# Fitting a nanobody to a DUF2007 protein

The surface this nanobody covers includes helices, a strand edge and a loop with exposed hydrophobic side chains. It belongs to a DUF2007 domain-containing protein from Flavobacterium.

Target sequence: MALVKVYSGSEIEVAPVKAVLEEAGINPVVKNNVQSATLAGFGSFGQAMELYVEGYEADKAKTLITNYIK

Starting nanobody: QVQLQESGGGLVQPGGSLRLSCAASGSDLFLHSMGWYRQAPGKQRELVAAITVFGYTEYADSVKGRFTISRDNAKNTVYLQMNSLKPEDTAVYYCTARSIFTGPIYWGQGTQVTVSS

The predicted pose of the binder on its target:
């Protein structure tokens, strides 16, 4: 199954976003791309922490995250 | 697509203040991390300040305590309040935005800030 990125942000922010998904039964994969972002200079822009979900869960996950931020 | 337009730059004396604004069109900013970069002649572009969708902020060491980034999602605008300006703050300041989802970094056209006697 293909994984889809549904969130990128800072280390501090990823925990509550992950919790929102988990409460809905979605278990995201967490990636830390700090080293890659550092090599690219300013590319991370405080978005080195990423959450991925299975493709079939992506729309639900994005909706949950969007509603949480609103 | 997000279009960013900076304003508020200009000439100011050392110790003065300026407030930069960055208005967005094409999409709502509430799902974007926002930032300000600057570039002085002959230097690399550097991060000045960033603000996340949850309101956490990050600043370059050289501007901590003097600059404040903020966002007003209802006005689709991000601000940079620059106090206690120094000649070394002279640069073109660029507004940036990046979606929390997949996508590119969007850049404004830049606004010149000049700090000189």
């Amino acid at each position: 199954m293909a994984l889809v990125k549904v969130y990128s942000g800072s280390e501090i922010e990823v925990a509550p976003v992950k919790a929102v998904l988990e409460e809905a039964g979605i278990n995201p994969v967490v990636k830390n791309n700090v080293q890659s972002a550092t090599l690219a200079g300013f590319g991370s822009f405080g978005q080195a922490m990423e959450l991925y979900v299975e493709g079939y869960e992506a729309d639900k996950a994005k909706t949950l995250i969007t509603n949480y931020i609103k | 697509q997000v279009q960013l337009q900076e304003s508020g730059g200009g000439l100011v004396q050392p110790g003065g203040s300026l407030r930069l604004s960055c208005a967005a069109s094409g999409s709502d900013l509430f799902l974007h991390s926002m930032g300000w970069y600057r570039q002085a002649p002959g230097k690399q572009r550097e991060l000045v300040a960033a603000i996340t969708v949850f309101g956490y902020t990050e600043y370059a060491d050289s501007v901590k305590g003097r600059f404040t980034i903020s966002r007003d999602n209802a006005k689709n605008t991000v601000y940079l309040q620059m106090n206690s300006l120094k000649p070394e703050d002279t640069a073109v300041y660029y507004c940036t935005a990046r979606s929390i989802f997949t996508g590119p970094i969007y850049w404004g056209q830049g606004t010149q800030v000049t700090v000189s006697s």

All structures and binding effects here are computed, with none measured. Each round makes swaps in the parent, the best design so far. Binder residues are spelled out, while three-letter names always belong to the target. Numbering is sequential along each chain and follows no antibody scheme.

## The helical face and strand edge

Problem 1: What does phenylalanine 54 to tyrosine do in the binding loop CDR2?

Solution: It ranks lower. Phenylalanine nestles among the target's Tyr7, Glu13, Val17, Tyr68 and Ile69. This largely hydrophobic pocket may resist an added hydroxyl, though the variant cannot be placed reliably.

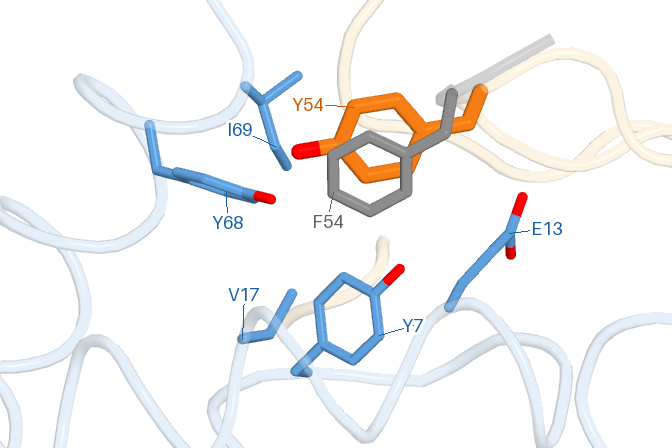
Phenylalanine 54 to tyrosine near Tyr7, Val17 and Tyr68, with the old side chain gray, the new orange and target residues blue. Here and below, any dashes link polar atoms that lie close in one sampled model; the discussion ignores those that don't recur across predictions.

Problem 2: What about tyrosine 56 to arginine in CDR2, with arginine 98 to glutamate in CDR3?

Solution: The modelled interface improves, making this the parent. Position 56 still touches Ile12 and Glu13, now with a charge complementary to the latter. As the binder shifts, position 98 trades hydrogen bonds to Gly43 and Gln47 for contact with Leu39, which serine 33 and leucine 47 also reach. Either swap could be responsible.

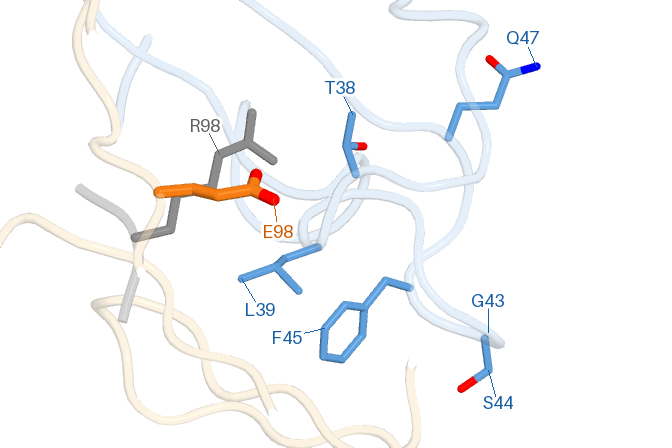
Arginine 98 to glutamate beside Leu39, Gly43 and Gln47.

Problem 3: How does CDR3 take glutamate 98 to lysine and isoleucine 100 to leucine?

Solution: The predicted loss is large. Lysine leaves Leu39 and approaches Lys5, where like charges probably repel. Leucine keeps the backbone hydrogen bond to Tyr7 but drops the one to Ser8.

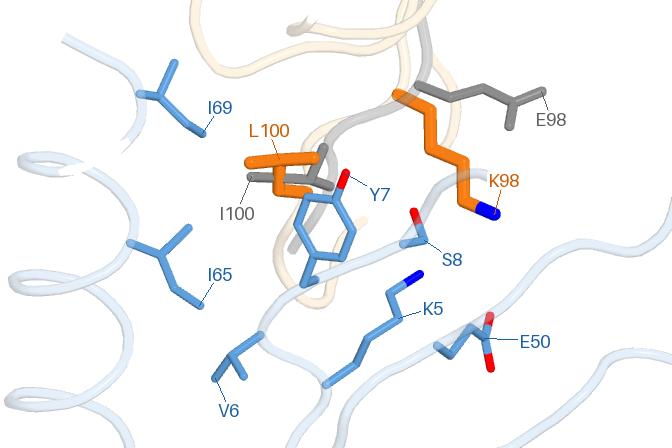
Glutamate 98 to lysine and isoleucine 100 to leucine near Lys5, Tyr7 and Ser8.

Problem 4: What follows from phenylalanine 101 to leucine, next door?

Solution: It ranks far lower. The ring rests against Val6 and Lys62, whereas leucine only grazes them, apparently too small to fill the space.

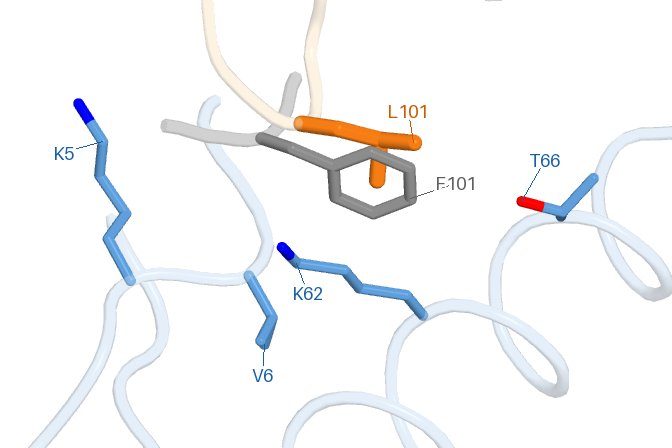
Phenylalanine 101 to leucine beside Val6 and Lys62.

Problem 5: How does serine 33 to tryptophan fare in CDR1?

Solution: It is expected to hurt. Tryptophan gains a hydrogen bond to Ser8's backbone and touches Gly9, but gives up Leu39. CDR2 also loses contacts with Leu39, Phe45 and Ile12, suggesting that the bulky ring displaces its neighbours.

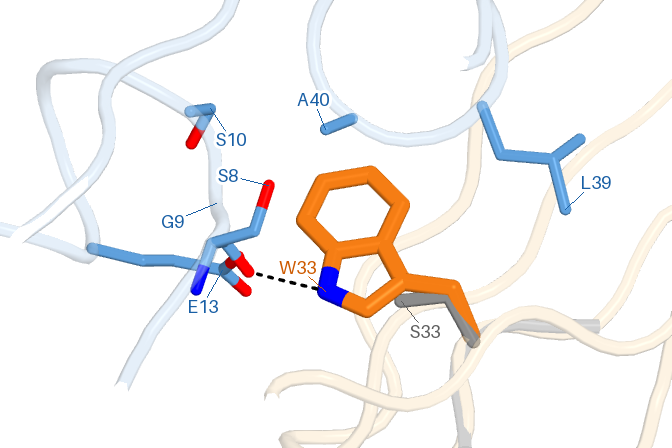
Serine 33 to tryptophan near Ser8, Gly9 and Leu39.

Problem 6: What does glutamate 98 to tyrosine do?

Solution: The modelled interface deteriorates sharply. Tyrosine hydrogen-bonds to Lys5 and meets Gln47, but the binder moves, and its positions 33, 47, 50 and 98 all leave Leu39. The new bond seems poor compensation.

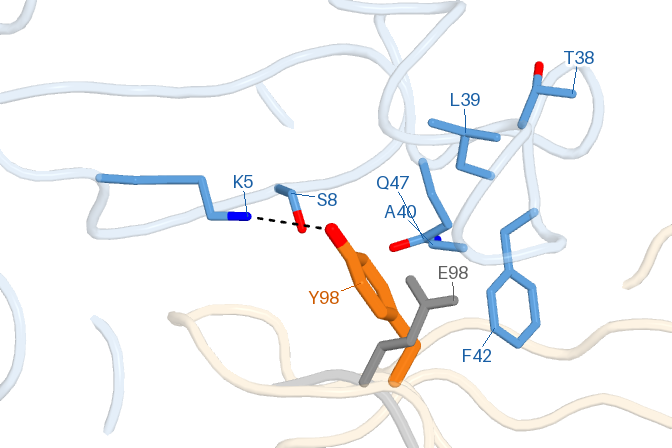
Glutamate 98 to tyrosine with Lys5, Leu39 and Gln47.

## CDR1 and the terminal helix

Problem 7: What comes of leucine 31 to tryptophan with threonine 102 to tryptophan?

Solution: The pair ranks far lower. In the parent, leucine lies against Thr66 and Ile69, while threonine, in CDR3, skims Lys5. Two large rings may crowd the site, but there is no dependable structure to check.

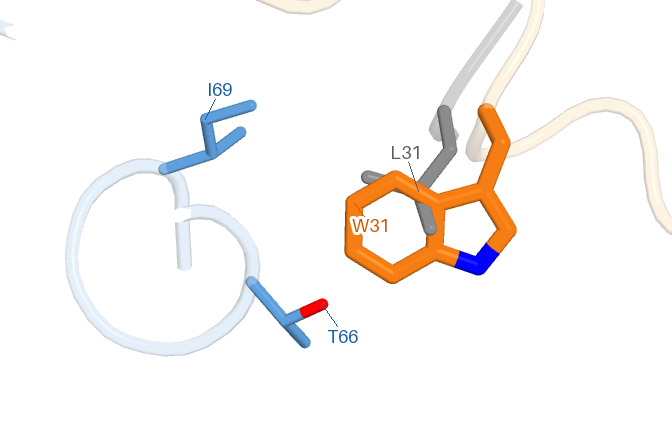
Leucine 31 to tryptophan beside Thr66 and Ile69.

Problem 8: And phenylalanine 30 to arginine with threonine 96 to alanine?

Solution: This is predicted to weaken binding. Arginine retains Lys70 but loses Thr66, perhaps missing the ring's flat surface. In CDR3, alanine gives up a faint touch on Leu39. The binder also shifts, shedding other contacts with Leu39 and Phe45.

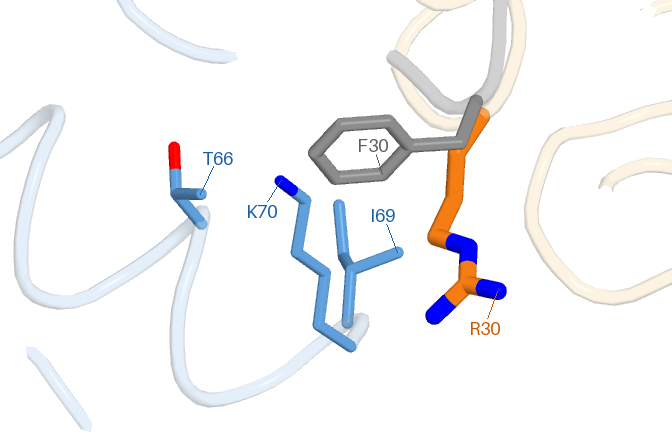
Phenylalanine 30 to arginine near Thr66 and Lys70.

## The target's loops

Problem 9: How do alanine 50 to serine and threonine 57 to glycine affect CDR2?

Solution: The ranking is essentially unchanged, and the parent stays. Serine keeps Phe42 and hydrogen-bonds to Gln47, while glycine loses a marginal contact with Phe45. Several Leu39 contacts vanish, possibly offset by new ones, including a hydrogen bond from framework tyrosine 37 to Ala40's backbone.

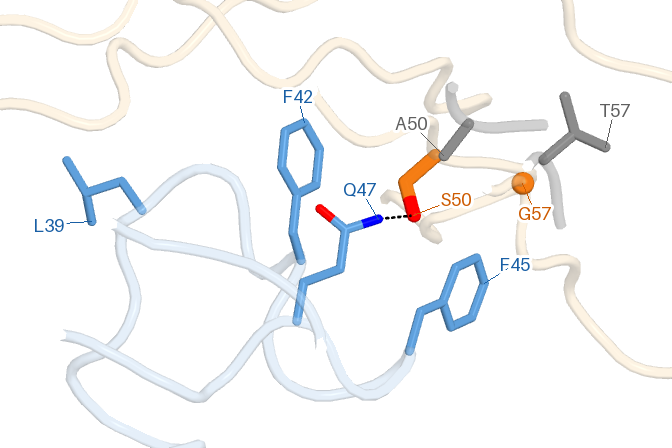
Alanine 50 to serine and threonine 57 to glycine near Phe42, Phe45 and Gln47.

Problem 10: What does glycine 35 to arginine do in CDR1?

Solution: It brings a predicted loss. Glycine sits just within reach of Leu39, and arginine merely brushes Gly46 and Gln47. Binder positions 33, 47 and 50 lose Leu39, as though the long side chain pushes the target loop aside.

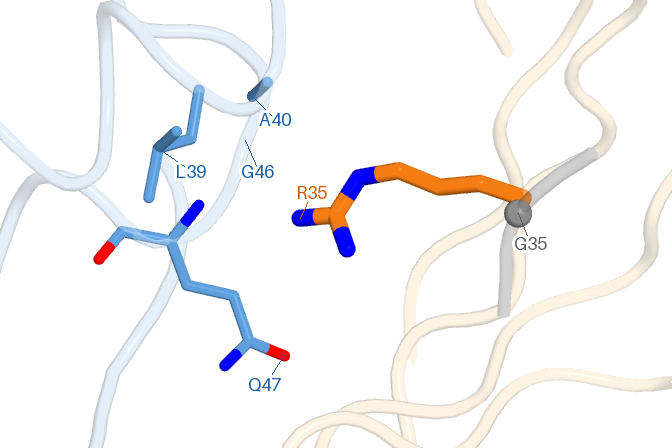
Glycine 35 to arginine with Leu39, Gly46 and Gln47.

Problem 11: What about leucine 31 to tyrosine with arginine 56 to lysine?

Solution: The pair is expected to hurt badly. Leucine contacts Thr66 and Ile69, and arginine contacts Ile12 and Glu13, but their replacements cannot be located with confidence. Both aromatics tried at position 31 accompany large losses, though neither is tested alone.

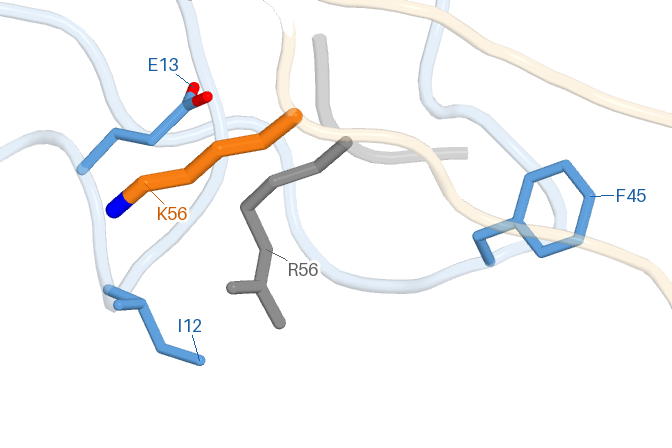
Arginine 56 to lysine beside Ile12 and Glu13.

Problem 12: How do glutamate 58 to aspartate and glutamate 98 to glutamine fare?

Solution: They rank lower. Glutamate 58, in CDR2, lies along Phe42 through Phe45 and hydrogen-bonds to Ser44. Aspartate, one carbon shorter, makes no lasting contact. Glutamine 98 moves from Leu39 to Gln47, so both reach and charge may matter.

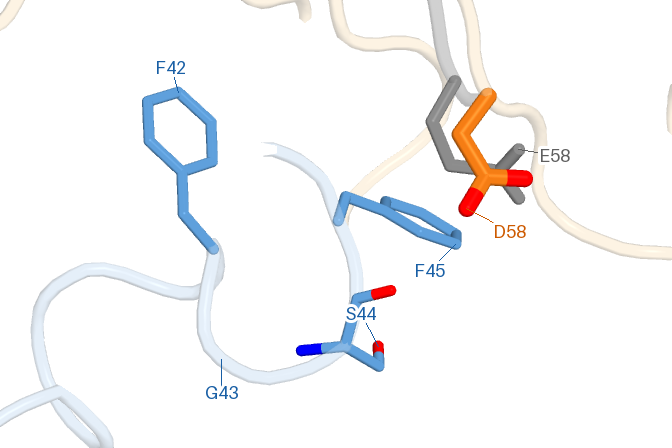
Glutamate 58 to aspartate near Phe42, Ser44 and Phe45.

## Across strand and loop

Problem 13: What happens with serine 33 to histidine and isoleucine 100 to valine?

Solution: A predicted gain makes this the parent. Histidine reaches Ser8's backbone and Gly9, as tryptophan does, yet keeps Leu39, plausibly because it is smaller. Valine loses the backbone bond to Tyr7, retains the one to Ser8 and adds contact with Ile69. Their contributions cannot be separated.

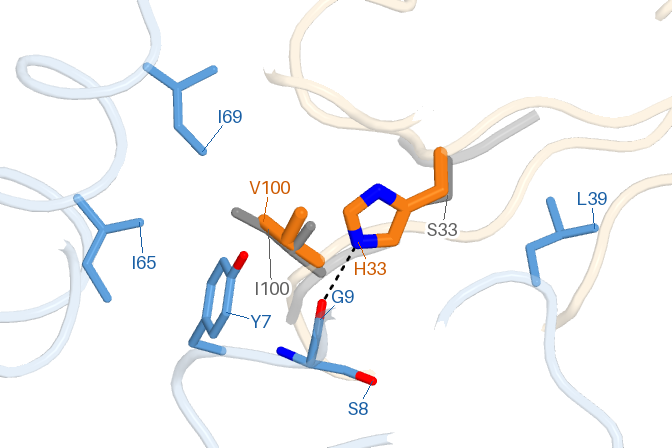
Serine 33 to histidine and isoleucine 100 to valine near Ser8, Leu39 and Ile69.

Problem 14: What does proline 104 to glutamate do in CDR3?

Solution: It ranks higher and is carried forward. Neither residue steadily touches the target, so direct contacts do not explain the result. Elsewhere, tyrosine 37 gains a hydrogen bond to Ala37 and threonine 102 gains one to Lys5, while contacts with Val6, Leu39 and Ile69 lapse. Removing proline's rigid ring may let CDR3 settle differently.

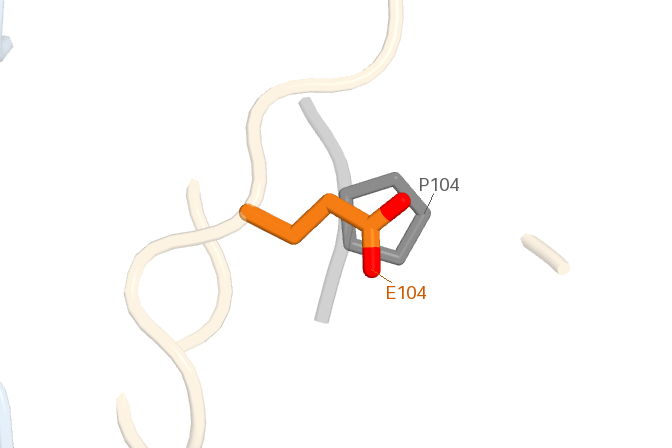
Proline 104 to glutamate, with no target residue near enough to draw.

Problem 15: What about glutamate 58 to valine with phenylalanine 101 to aspartate?

Solution: Binding is predicted to weaken greatly. Valine still meets the target loop but cannot supply glutamate's hydrogen bonds to Ser44. Aspartate abandons the ring's contacts with Lys62 and Ile65, consistent with the need for bulk suggested by round 4.

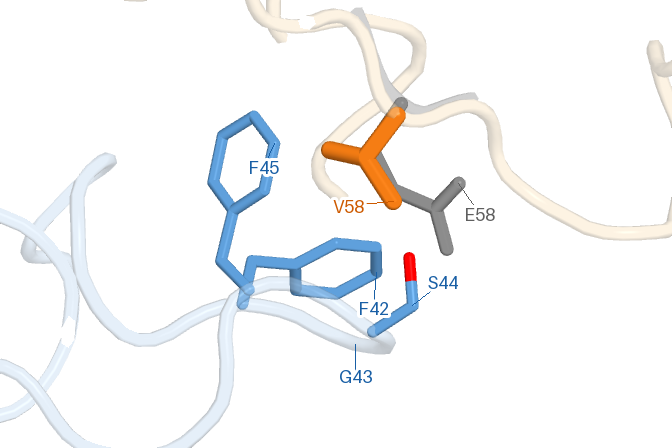
Glutamate 58 to valine beside Phe42, Ser44 and Phe45.

Problem 16: How does CDR3 respond to threonine 96 to tryptophan and valine 100 to glutamine?

Solution: The modelled interface deteriorates markedly. Tryptophan reaches Phe42 where threonine only skims Leu39, but histidine 33 and leucine 47 lose Leu39. Glutamine keeps Tyr7 and Ser8 while losing Ile69, perhaps a poor partner for its polar tip.

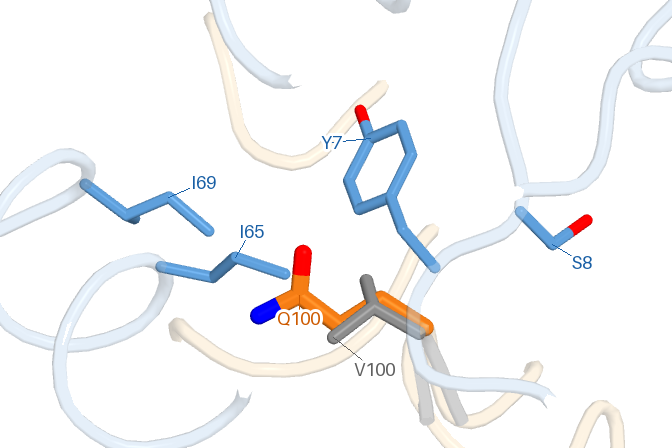
Valine 100 to glutamine near Tyr7, Ser8 and Ile69.

Problem 17: What follows from histidine 33 to phenylalanine with alanine 50 to methionine?

Solution: The design ranks far lower. Phenylalanine lacks histidine's ring nitrogens and loses the Ser8 hydrogen bond, along with Gly9 and Leu39. Methionine leaves Phe42, and both new side chains meet Phe45, suggesting a rearranged fit against the loop.

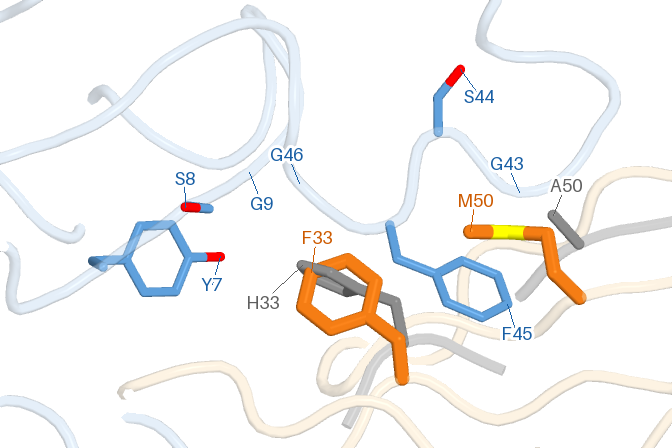
Histidine 33 to phenylalanine and alanine 50 to methionine near Ser8, Gly9 and Phe45.

## What this target wants

The best design comes from round 14 and ranks far higher than the start. It carries histidine 33, arginine 56, glutamate 98, valine 100 and glutamate 104.

Final nanobody: QVQLQESGGGLVQPGGSLRLSCAASGSDLFLHHMGWYRQAPGKQRELVAAITVFGRTEYADSVKGRFTISRDNAKNTVYLQMNSLKPEDTAVYYCTAESVFTGEIYWGQGTQVTVSS

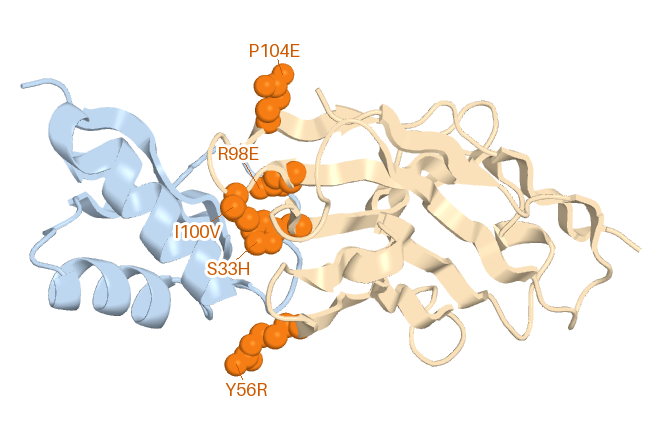
The final complex, with the target pale blue, the binder pale orange and changed side chains as orange spheres.

Against the helices, the predictions favor hydrophobic side chains: phenylalanines 54 and 101, each supported by a single swap, and less certainly phenylalanine 30 and leucine 31. At the strand edge, they favor a compact hydrogen-bonding ring at binder position 33 and a small branched hydrophobe at 100.

Among the charged residues, arginine 56 forms a modelled salt bridge with Glu13, glutamate 58 reaches Ser44, and glutamate 98 hydrogen-bonds to Leu39's backbone. Glutamate 104 appears to help indirectly.

The predictions discourage a hydroxyl on the ring at binder position 54, a smaller side chain at 101, replacing glutamate 98, and bulky additions that draw the binder away from Leu39.